Side-chain changes in a minibinder against Cmr5

The target is the type III-B CRISPR module-associated protein Cmr5 from Nocardiopsis.

Target sequence: MSSVQRLDQELSGLALKILGERVSKDLRTRMRQLPSRLRGGGLAATYAFVLSKADPNPAKELGYAYHQLAMRIAEHVCHRRLLGGNGTVLPPKRFLEALSSATPAQYARASAEVDALATWLSRLADALYEPPKVADGTGDAGNASSPAEESHG

Starting binder sequence: SLAEDLEIIRLLLEIAVKNARLLMEEIDAQGGSPPMLEKVARYIRNQEQAYREITAGFREKRREAQ

Backbone model:
């Protein structure tokens, strides 16, 4: 089995755990921004940004998604032993400490796999934002401003 | 807490210094061309923007917790 295929399966699974079944407009926007944040600011700055927005309360939809993102990044990097260690998952502050102590090669590898995760998050946030269930096609006629259209539950 | 937030910011600064040193080493290896100097300038601008967003986010969280 190809290691690239196995890694893609793991990353897509993590991305689904972070996003859940439905993706709000705001969450989609934030996940689409992640790849560029990583390219511009790098792994450590992006991770700290995620922590600054994270909220462990599941009732805080967007903050909780950031909380999940912070946990799953640390989980993935630690399980893959990209920063060394024995696979034990580090809490967020300890994870930043590990990043600060990483060799350049370790940091680059961790960054590459988190970049790949962010790409999956961006793709899946797009896919989950527009579920296929609106089948009758008789929604708001003629209104092209669907992103601003209210959801009717 | 404020103490946890400040520790995270301190760690971020340590990492930013290490990454800036790596960029300077890359520039030395490639002869310091104008595109490499732009890469450093872009990195610094992105770190400043990230720092502002990070500190604003932590400030917001502390206000919500009060």
């Amino acid at each position: 089995m190809s290691s690239v295929q196995r890694l893609d399966q793991e990353l897509s699974g993590l991305a689904l755990k972070i996003l859940g079944e439905r993706v709000s407009k705001d969450l989609r926007t934030r996940m689409r921004q992640l790849p560029s944040r990583l390219r511009g600011g790098g792994l450590a700055a992006t991770y700290a940004f995620v922590l600054s927005k994270a909220d462990p309360n599941p009732a805080k939809e967007l903050g909780y998604a950031y909380h999940q993102l912070a946990m799953r990044i640390a989980e993935h990097v630690c399980h893959r032993r990209l920063l060394g260690g024995n696979g034990t998952v580090l809490p967020p502050k300890r994870f930043l400490e590990a990043l600060s102590s990483a060799t350049p090669a370790q940091y680059a590898r961790a960054s590459a796999e988190v970049d790949a995760l962010a790409t999956w998050l961006s793709r899946l946030a797009d896919a989950l934002y527009e579920p296929p269930k609106v089948a009758d096609g008789t929604g708001d006629a003629g209104n092209a401003s669907s992103p601003a259209e209210e959801s009717h539950g | 807490s404020l103490a946890e937030d400040l520790e995270i910011i301190r760690l971020l600064l340590e990492i930013a210094v290490k990454n800036a040193r790596l960029l300077m080493e890359e520039i030395d290896a490639q002869g310091g061309s104008p595109p490499m100097l732009e890469k450093v300038a872009r990195y610094i601008r992105n770190q400043e923007q990230a720092y502002r967003e990070i500190t604003a986010g932590f400030r917001e969280k502390r206000r919500e917790a009060q």

Every structure and every effect on binding described here is a computed prediction, presumably a reasonable guess but never a measurement.

Step 1. The starting design is the current lead. On its first helix, L11 rests against target L96 and E97. How does the L11S variant stack up against the lead on predicted binding?

Result: Far behind it. The variant has no reliable placement on the target. Serine is small and polar, so it probably cannot replace the nonpolar surface that leucine offers target L96.

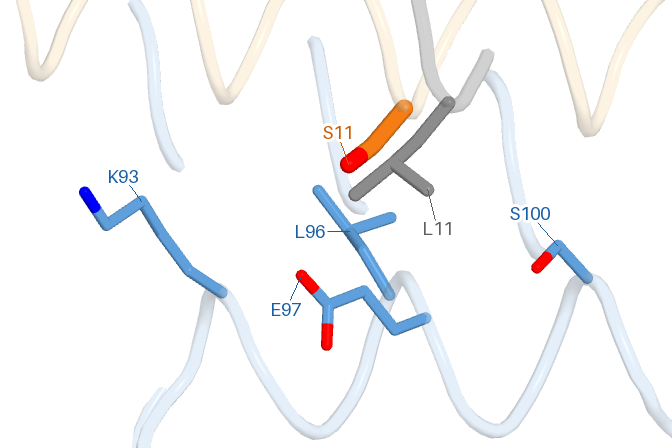
L11S near target K93, L96, E97 and S100, with the old side chain gray, the new one orange and target residues blue. Throughout, dashed lines are the polar contacts of just the one model drawn; the text goes by what most predictions agree on, which may be fewer bonds.

Step 2. On the binder's second helix, E53 forms a salt bridge with target R37 and lies against target F49. Does E53K help or hurt?

Result: It is predicted to hurt badly, leaving the bound arrangement uncertain. Reversing the charge likely turns attraction to the arginine into repulsion.

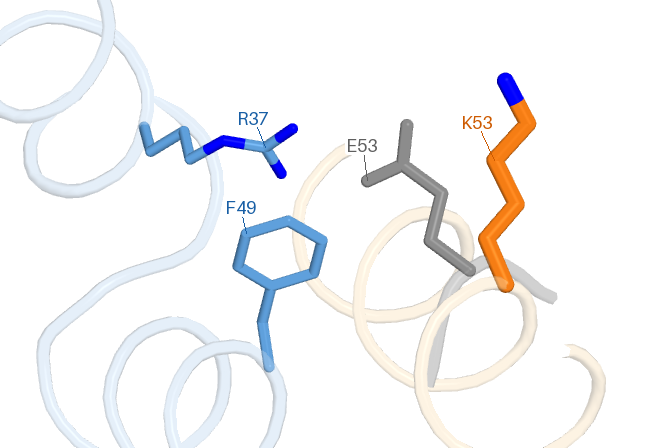
E53K, overlaid on the earlier design's pose, with target R37 and F49.

Step 3. L11N puts asparagine in place of the binder leucine that meets target L96 and E97. Which bin does it belong in: stronger binder, weaker binder or no change?

Result: A much weaker binder, by prediction, with no dependable contacts to inspect. Asparagine is close to leucine in size, which suggests that nonpolar character matters here.

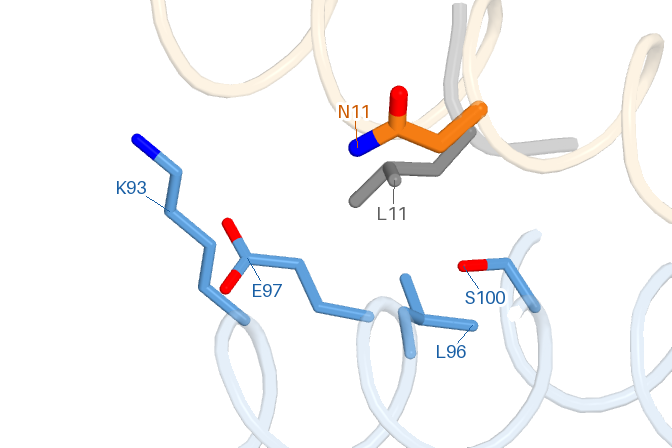
L11N with target K93, L96, E97 and S100.

Step 4. Binder Q47, on the second helix, hydrogen-bonds to the backbone of target G41. Following Q47S, how does the binder compare with the current lead?

Result: It is expected to bind far worse. S47 makes no lasting contact with the target. Serine can form hydrogen bonds, but it is probably too short to span this gap.

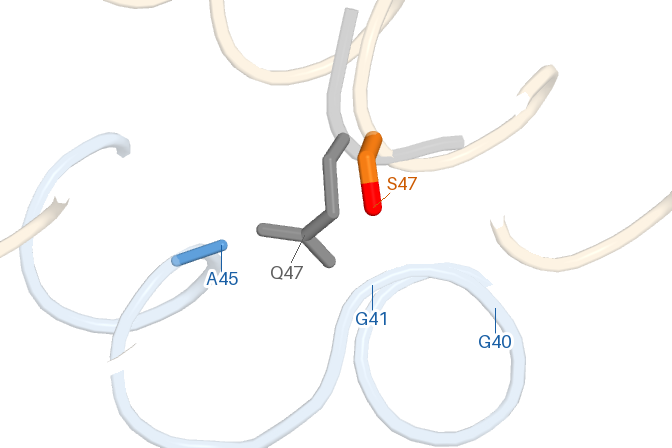
Q47S with target G40, G41 and A45.

Step 5. Near the end of the binder's second helix, K61 hydrogen-bonds to the backbone of target L51 and A54 and leans on target S52. True or false: K61E would favor binding.

Result: False; it is predicted to disfavor binding strongly, and no convincing complex emerges. Lysine can donate hydrogen bonds to backbone carbonyls, whereas a charged glutamate cannot and may be repelled by them.

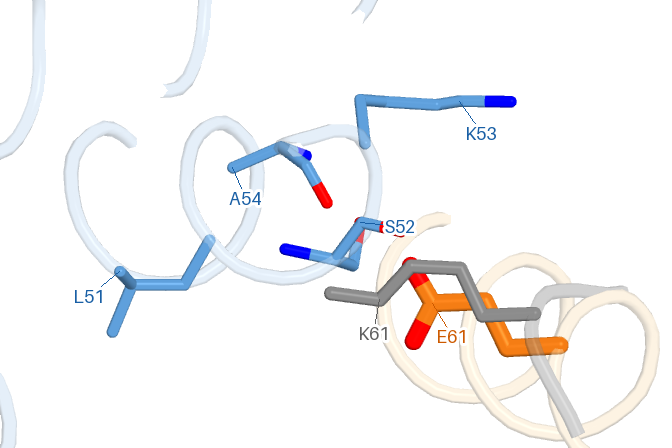
K61E, overlaid on the earlier design's pose, with target L51, S52, K53 and A54.

Step 6. E53F puts an aromatic ring where the binder's glutamate pairs with target R37 and touches target F49. How does its predicted affinity compare with the current lead's?

Result: It falls far short, and the binder's position is unresolved. Both lysine and phenylalanine give up the negative charge, so the lost salt bridge is a plausible common cause.

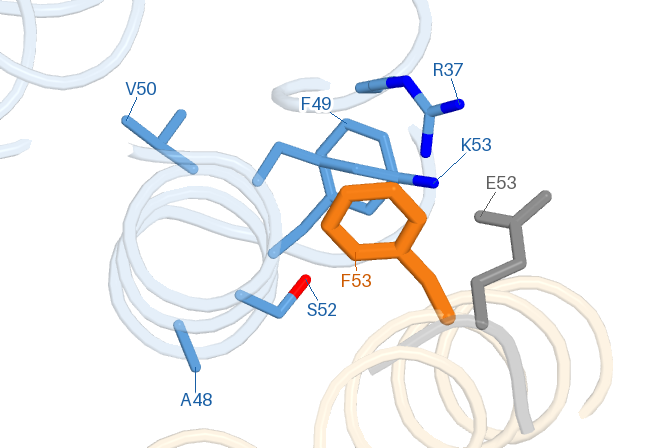
E53F, overlaid on the earlier design's pose, with target residues including R37 and F49.

Step 7. Binder I27 and D28 sit late in the first helix, and neither keeps contact with the target. How does I27A+D28E stack up against the current lead?

Result: Far ahead of it in predicted binding, so this variant becomes the current lead. A27 and E28 make no steady target contact either, and the contacts do not explain the gain. Alanine and glutamate favor helices more than the residues they replace, which might steady the fold, but neither change can be credited alone.

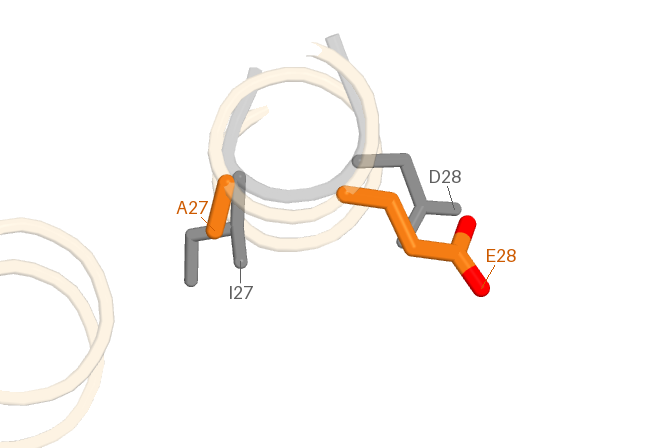
I27A+D28E, with no target residue close enough to be drawn.

Step 8. On the binder's first helix, E14 only grazes target S100. Does E14Q help or hurt?

Result: Neither, in the prediction, and the lead keeps E14. Q14 has no persistent target contact, so the charge and the slight touch seem to contribute little.

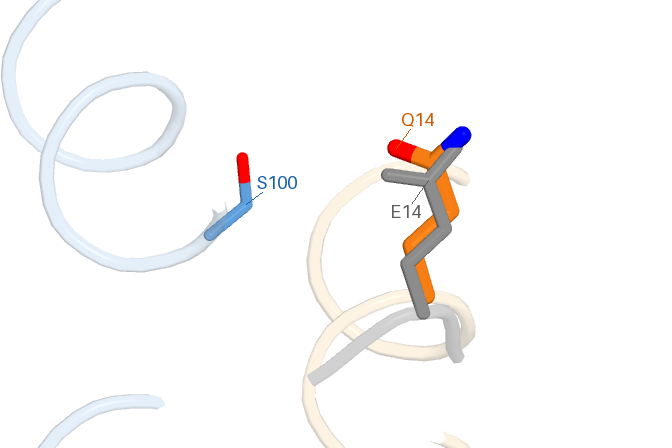
E14Q with target S100.

Step 9. Beside that lightly touching E14, binder I15 nestles among target A44, L99, S100 and Y107. Is E14S+I15T a stronger binder, a weaker binder or no change?

Result: A weaker binder, as modelled. S14 still brushes target S100, while T15 keeps target A44 and Y107 but loses L99 and S100. The smaller, more polar threonine probably fills this site less well, although neither change is tested alone.

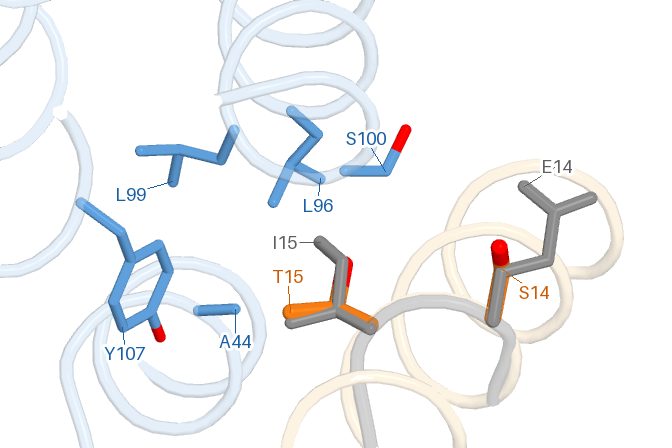
E14S+I15T with target A44, L96, L99, S100 and Y107.

Step 10. On the binder's first helix, E7 lies against target K93, near the like charge of target E97, and L22 rests on target P104. Following E7M+L22K, how does binding compare with the current lead's?

Result: It is predicted to be worse. M7 loses target K93 and only skims E97, while K22 still meets target P104. Losing an acid beside the target's lysine could be costly, as could putting a charge against its proline; the two effects cannot be separated here.

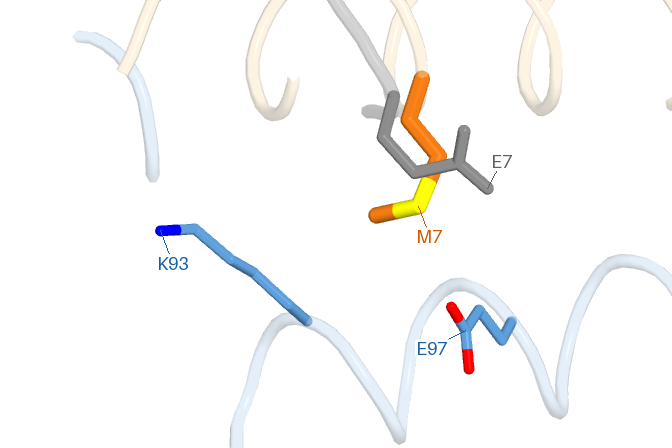
E7M with target K93 and E97.

Step 11. Binder L11 covers target L96 and E97, and binder Q47 bonds to the backbone of target G41. True or false: relative to the current lead, L11D+Q47S would favor binding.

Result: False; computed binding is far worse, with no trustworthy bound structure. Q47S was already very costly alone, and aspartate likely adds to the damage by removing nonpolar packing and bringing a negative charge near target E97.

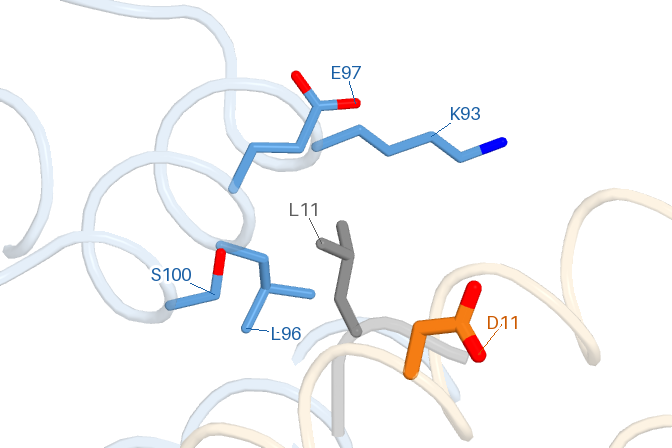
L11D with target K93, L96, E97 and S100.

Step 12. Binder I15 fits against target A44, L99, S100 and Y107. One helical turn along, K18 hydrogen-bonds to the backbone of target S100 and A102. How does I15G+K18L compare with the current lead in affinity?

Result: It is predicted to fall far short, and it settles into no clear position. Glycine removes the packing side chain and tends to loosen helices, while leucine's side chain cannot donate hydrogen bonds. Either change, or both, could be responsible.

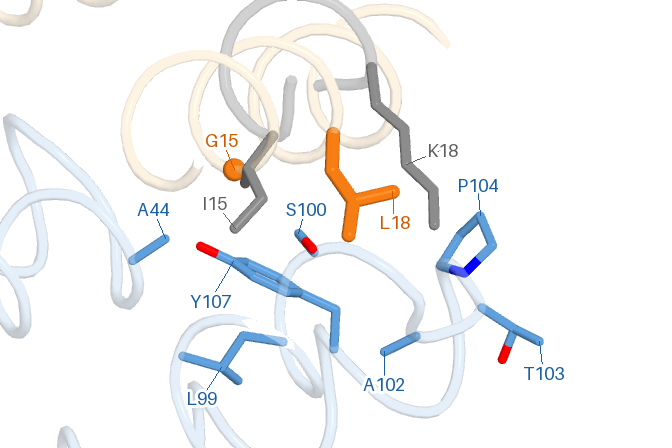
I15G+K18L with target residues including A44, L99, S100, A102 and Y107.

Step 13. L11Q offers a longer amide side chain where the binder's leucine contacts target L96 and E97. How does it stack up against the current lead?

Result: Far behind in modelled binding, with its docking in doubt. Serine, asparagine and glutamine all fare poorly despite their different lengths, which points to a need for a hydrophobic side chain.

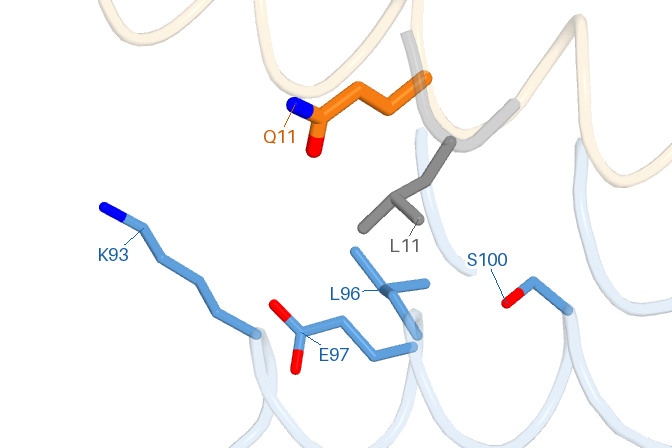
L11Q with target K93, L96, E97 and S100.

Step 14. Binder A50, on the second helix, just reaches target A45. Does A50M help or hurt?

Result: Neither; predicted binding is about the same, and the lead keeps A50. M50 spreads across target A45, T46 and F49, so there appears to be room for it. The cost of holding a flexible methionine still may offset the added packing.

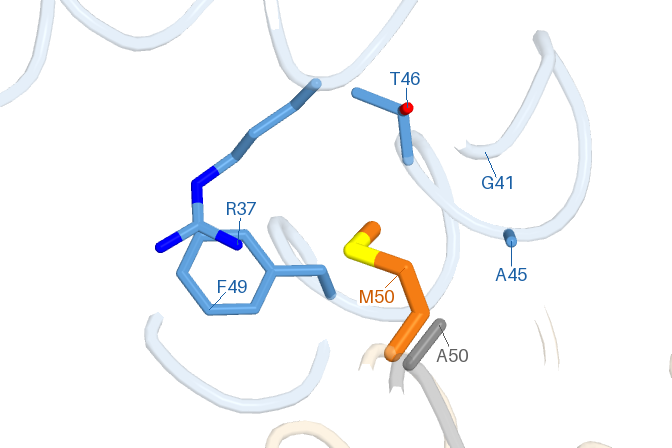
A50M with target R37, G41, A45, T46 and F49.

Step 15. On the binder's first helix, L12 sits against target A44 and A45, while E14 lightly touches target S100. Where does L12R+E14K belong: stronger binder, weaker binder or no change?

Result: A far weaker binder, by prediction, with no well-defined complex. Forcing a charged arginine against small nonpolar residues is the likelier cause, since position 14 tolerates glutamine, but E14K may contribute too.

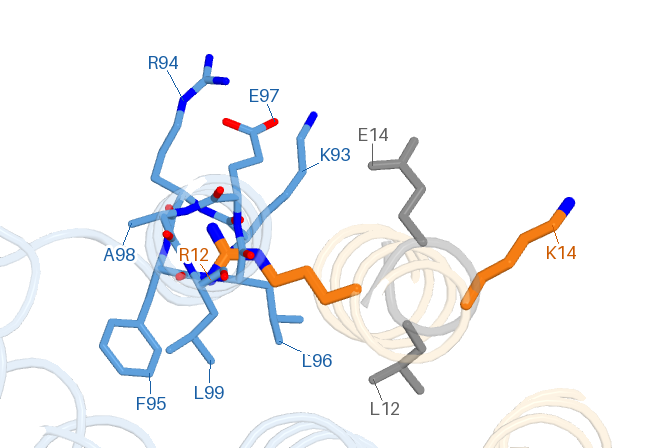
L12R+E14K, overlaid on the earlier design's pose, with target residues K93 through L99.

Step 16. Binder E14 skims target S100, and binder L22 lies on target P104. Following E14Q+L22F, how does the binder compare with the current lead?

Result: It is expected to bind comparably, and neither change is kept. Q14 grazes target S100, and F22 keeps the contact with target P104. Since E14Q alone was level, the proline seems to accept an aromatic ring about as well as a leucine.

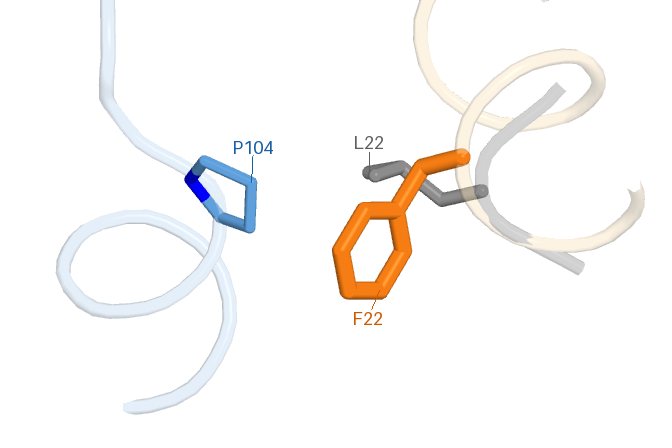
L22F with target P104.

Step 17. Binder K18 reaches the backbone of target S100 and A102 through hydrogen bonds. True or false: K18N would favor binding.

Result: False; it is predicted to disfavor binding. N18 holds no steady contact with the target. Asparagine can also donate hydrogen bonds, but it probably lacks the reach of lysine.

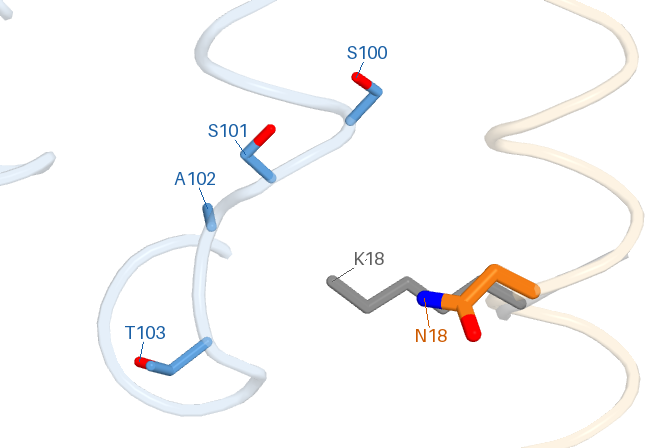
K18N with target S100, S101, A102 and T103.

Step 18. L12F replaces the binder leucine that lies against target A44 and A45. How does this variant compare with the current lead in affinity?

Result: It outperforms the lead in the prediction and takes its place. F12 rests on target A45 and A48, and binder I8 gains a contact with A48 as well. The small alanines plausibly leave room for a broad, flat ring to cover their nonpolar surface.

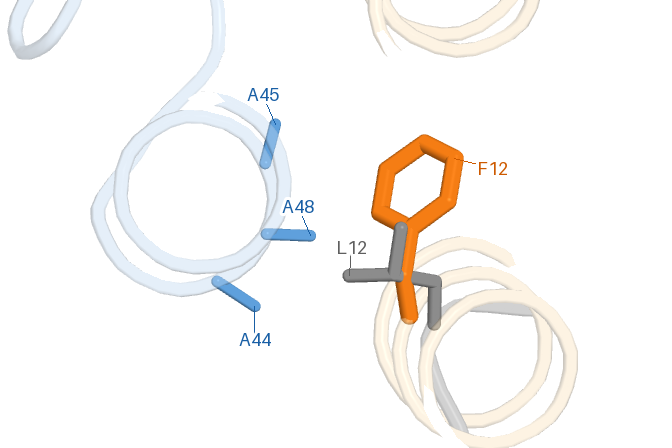
L12F with target A44, A45 and A48.

Step 19. In the current lead, which now carries F12, binder E14 hydrogen-bonds to target S100. How does E14Q stack up in this setting?

Result: Roughly level in predicted binding, so E14 stays. Q14 only brushes target S100. The lost hydrogen bond seems to be worth little, perhaps because water can satisfy both partners instead.

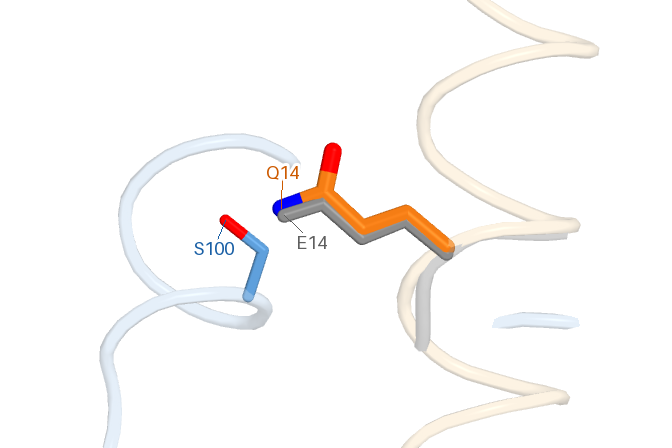
E14Q with target S100.

The best design overall is L12F+I27A+D28E, which has a confidently modelled interface and is predicted to bind far better than the start.

Its sequence: SLAEDLEIIRLFLEIAVKNARLLMEEAEAQGGSPPMLEKVARYIRNQEQAYREITAGFREKRREAQ

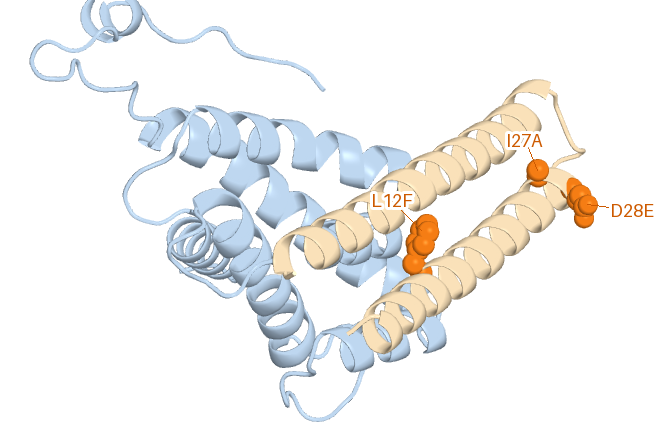
The whole final complex, with the target pale blue, the binder pale orange and side chains that differ from the start as orange spheres.

Against this target, the predictions favor a hydrophobic face on the binder's first helix. That means leucine at 11 against target L96, phenylalanine at 12 over target A45 and A48, and probably isoleucine at 15 among target A44, L99 and Y107, although position 15 changed only alongside others. Leucine or phenylalanine at 22 suits target P104. Binder I8, I54 and F58 add nonpolar packing in the model, but none was varied.

The predictions also favor polar side chains with the reach and charge to meet specific partners: binder K18 for the backbone of target S100 and A102, binder Q47 for the backbone of target G41, binder E53 for target R37, and binder K61 for the backbone of target L51 and A54. Away from the interface, they favor A27 and E28 as a pair. Glutamine at 14 and methionine at 50 are tolerated without gain.

They disfavor polar residues at binder position 11, shorter side chains at 18 and 47, loss of the acid at 53 and an acid at 61. On the weaker evidence of paired changes, they also disfavor arginine at 12, threonine or glycine at 15, and the combination E7M+L22K.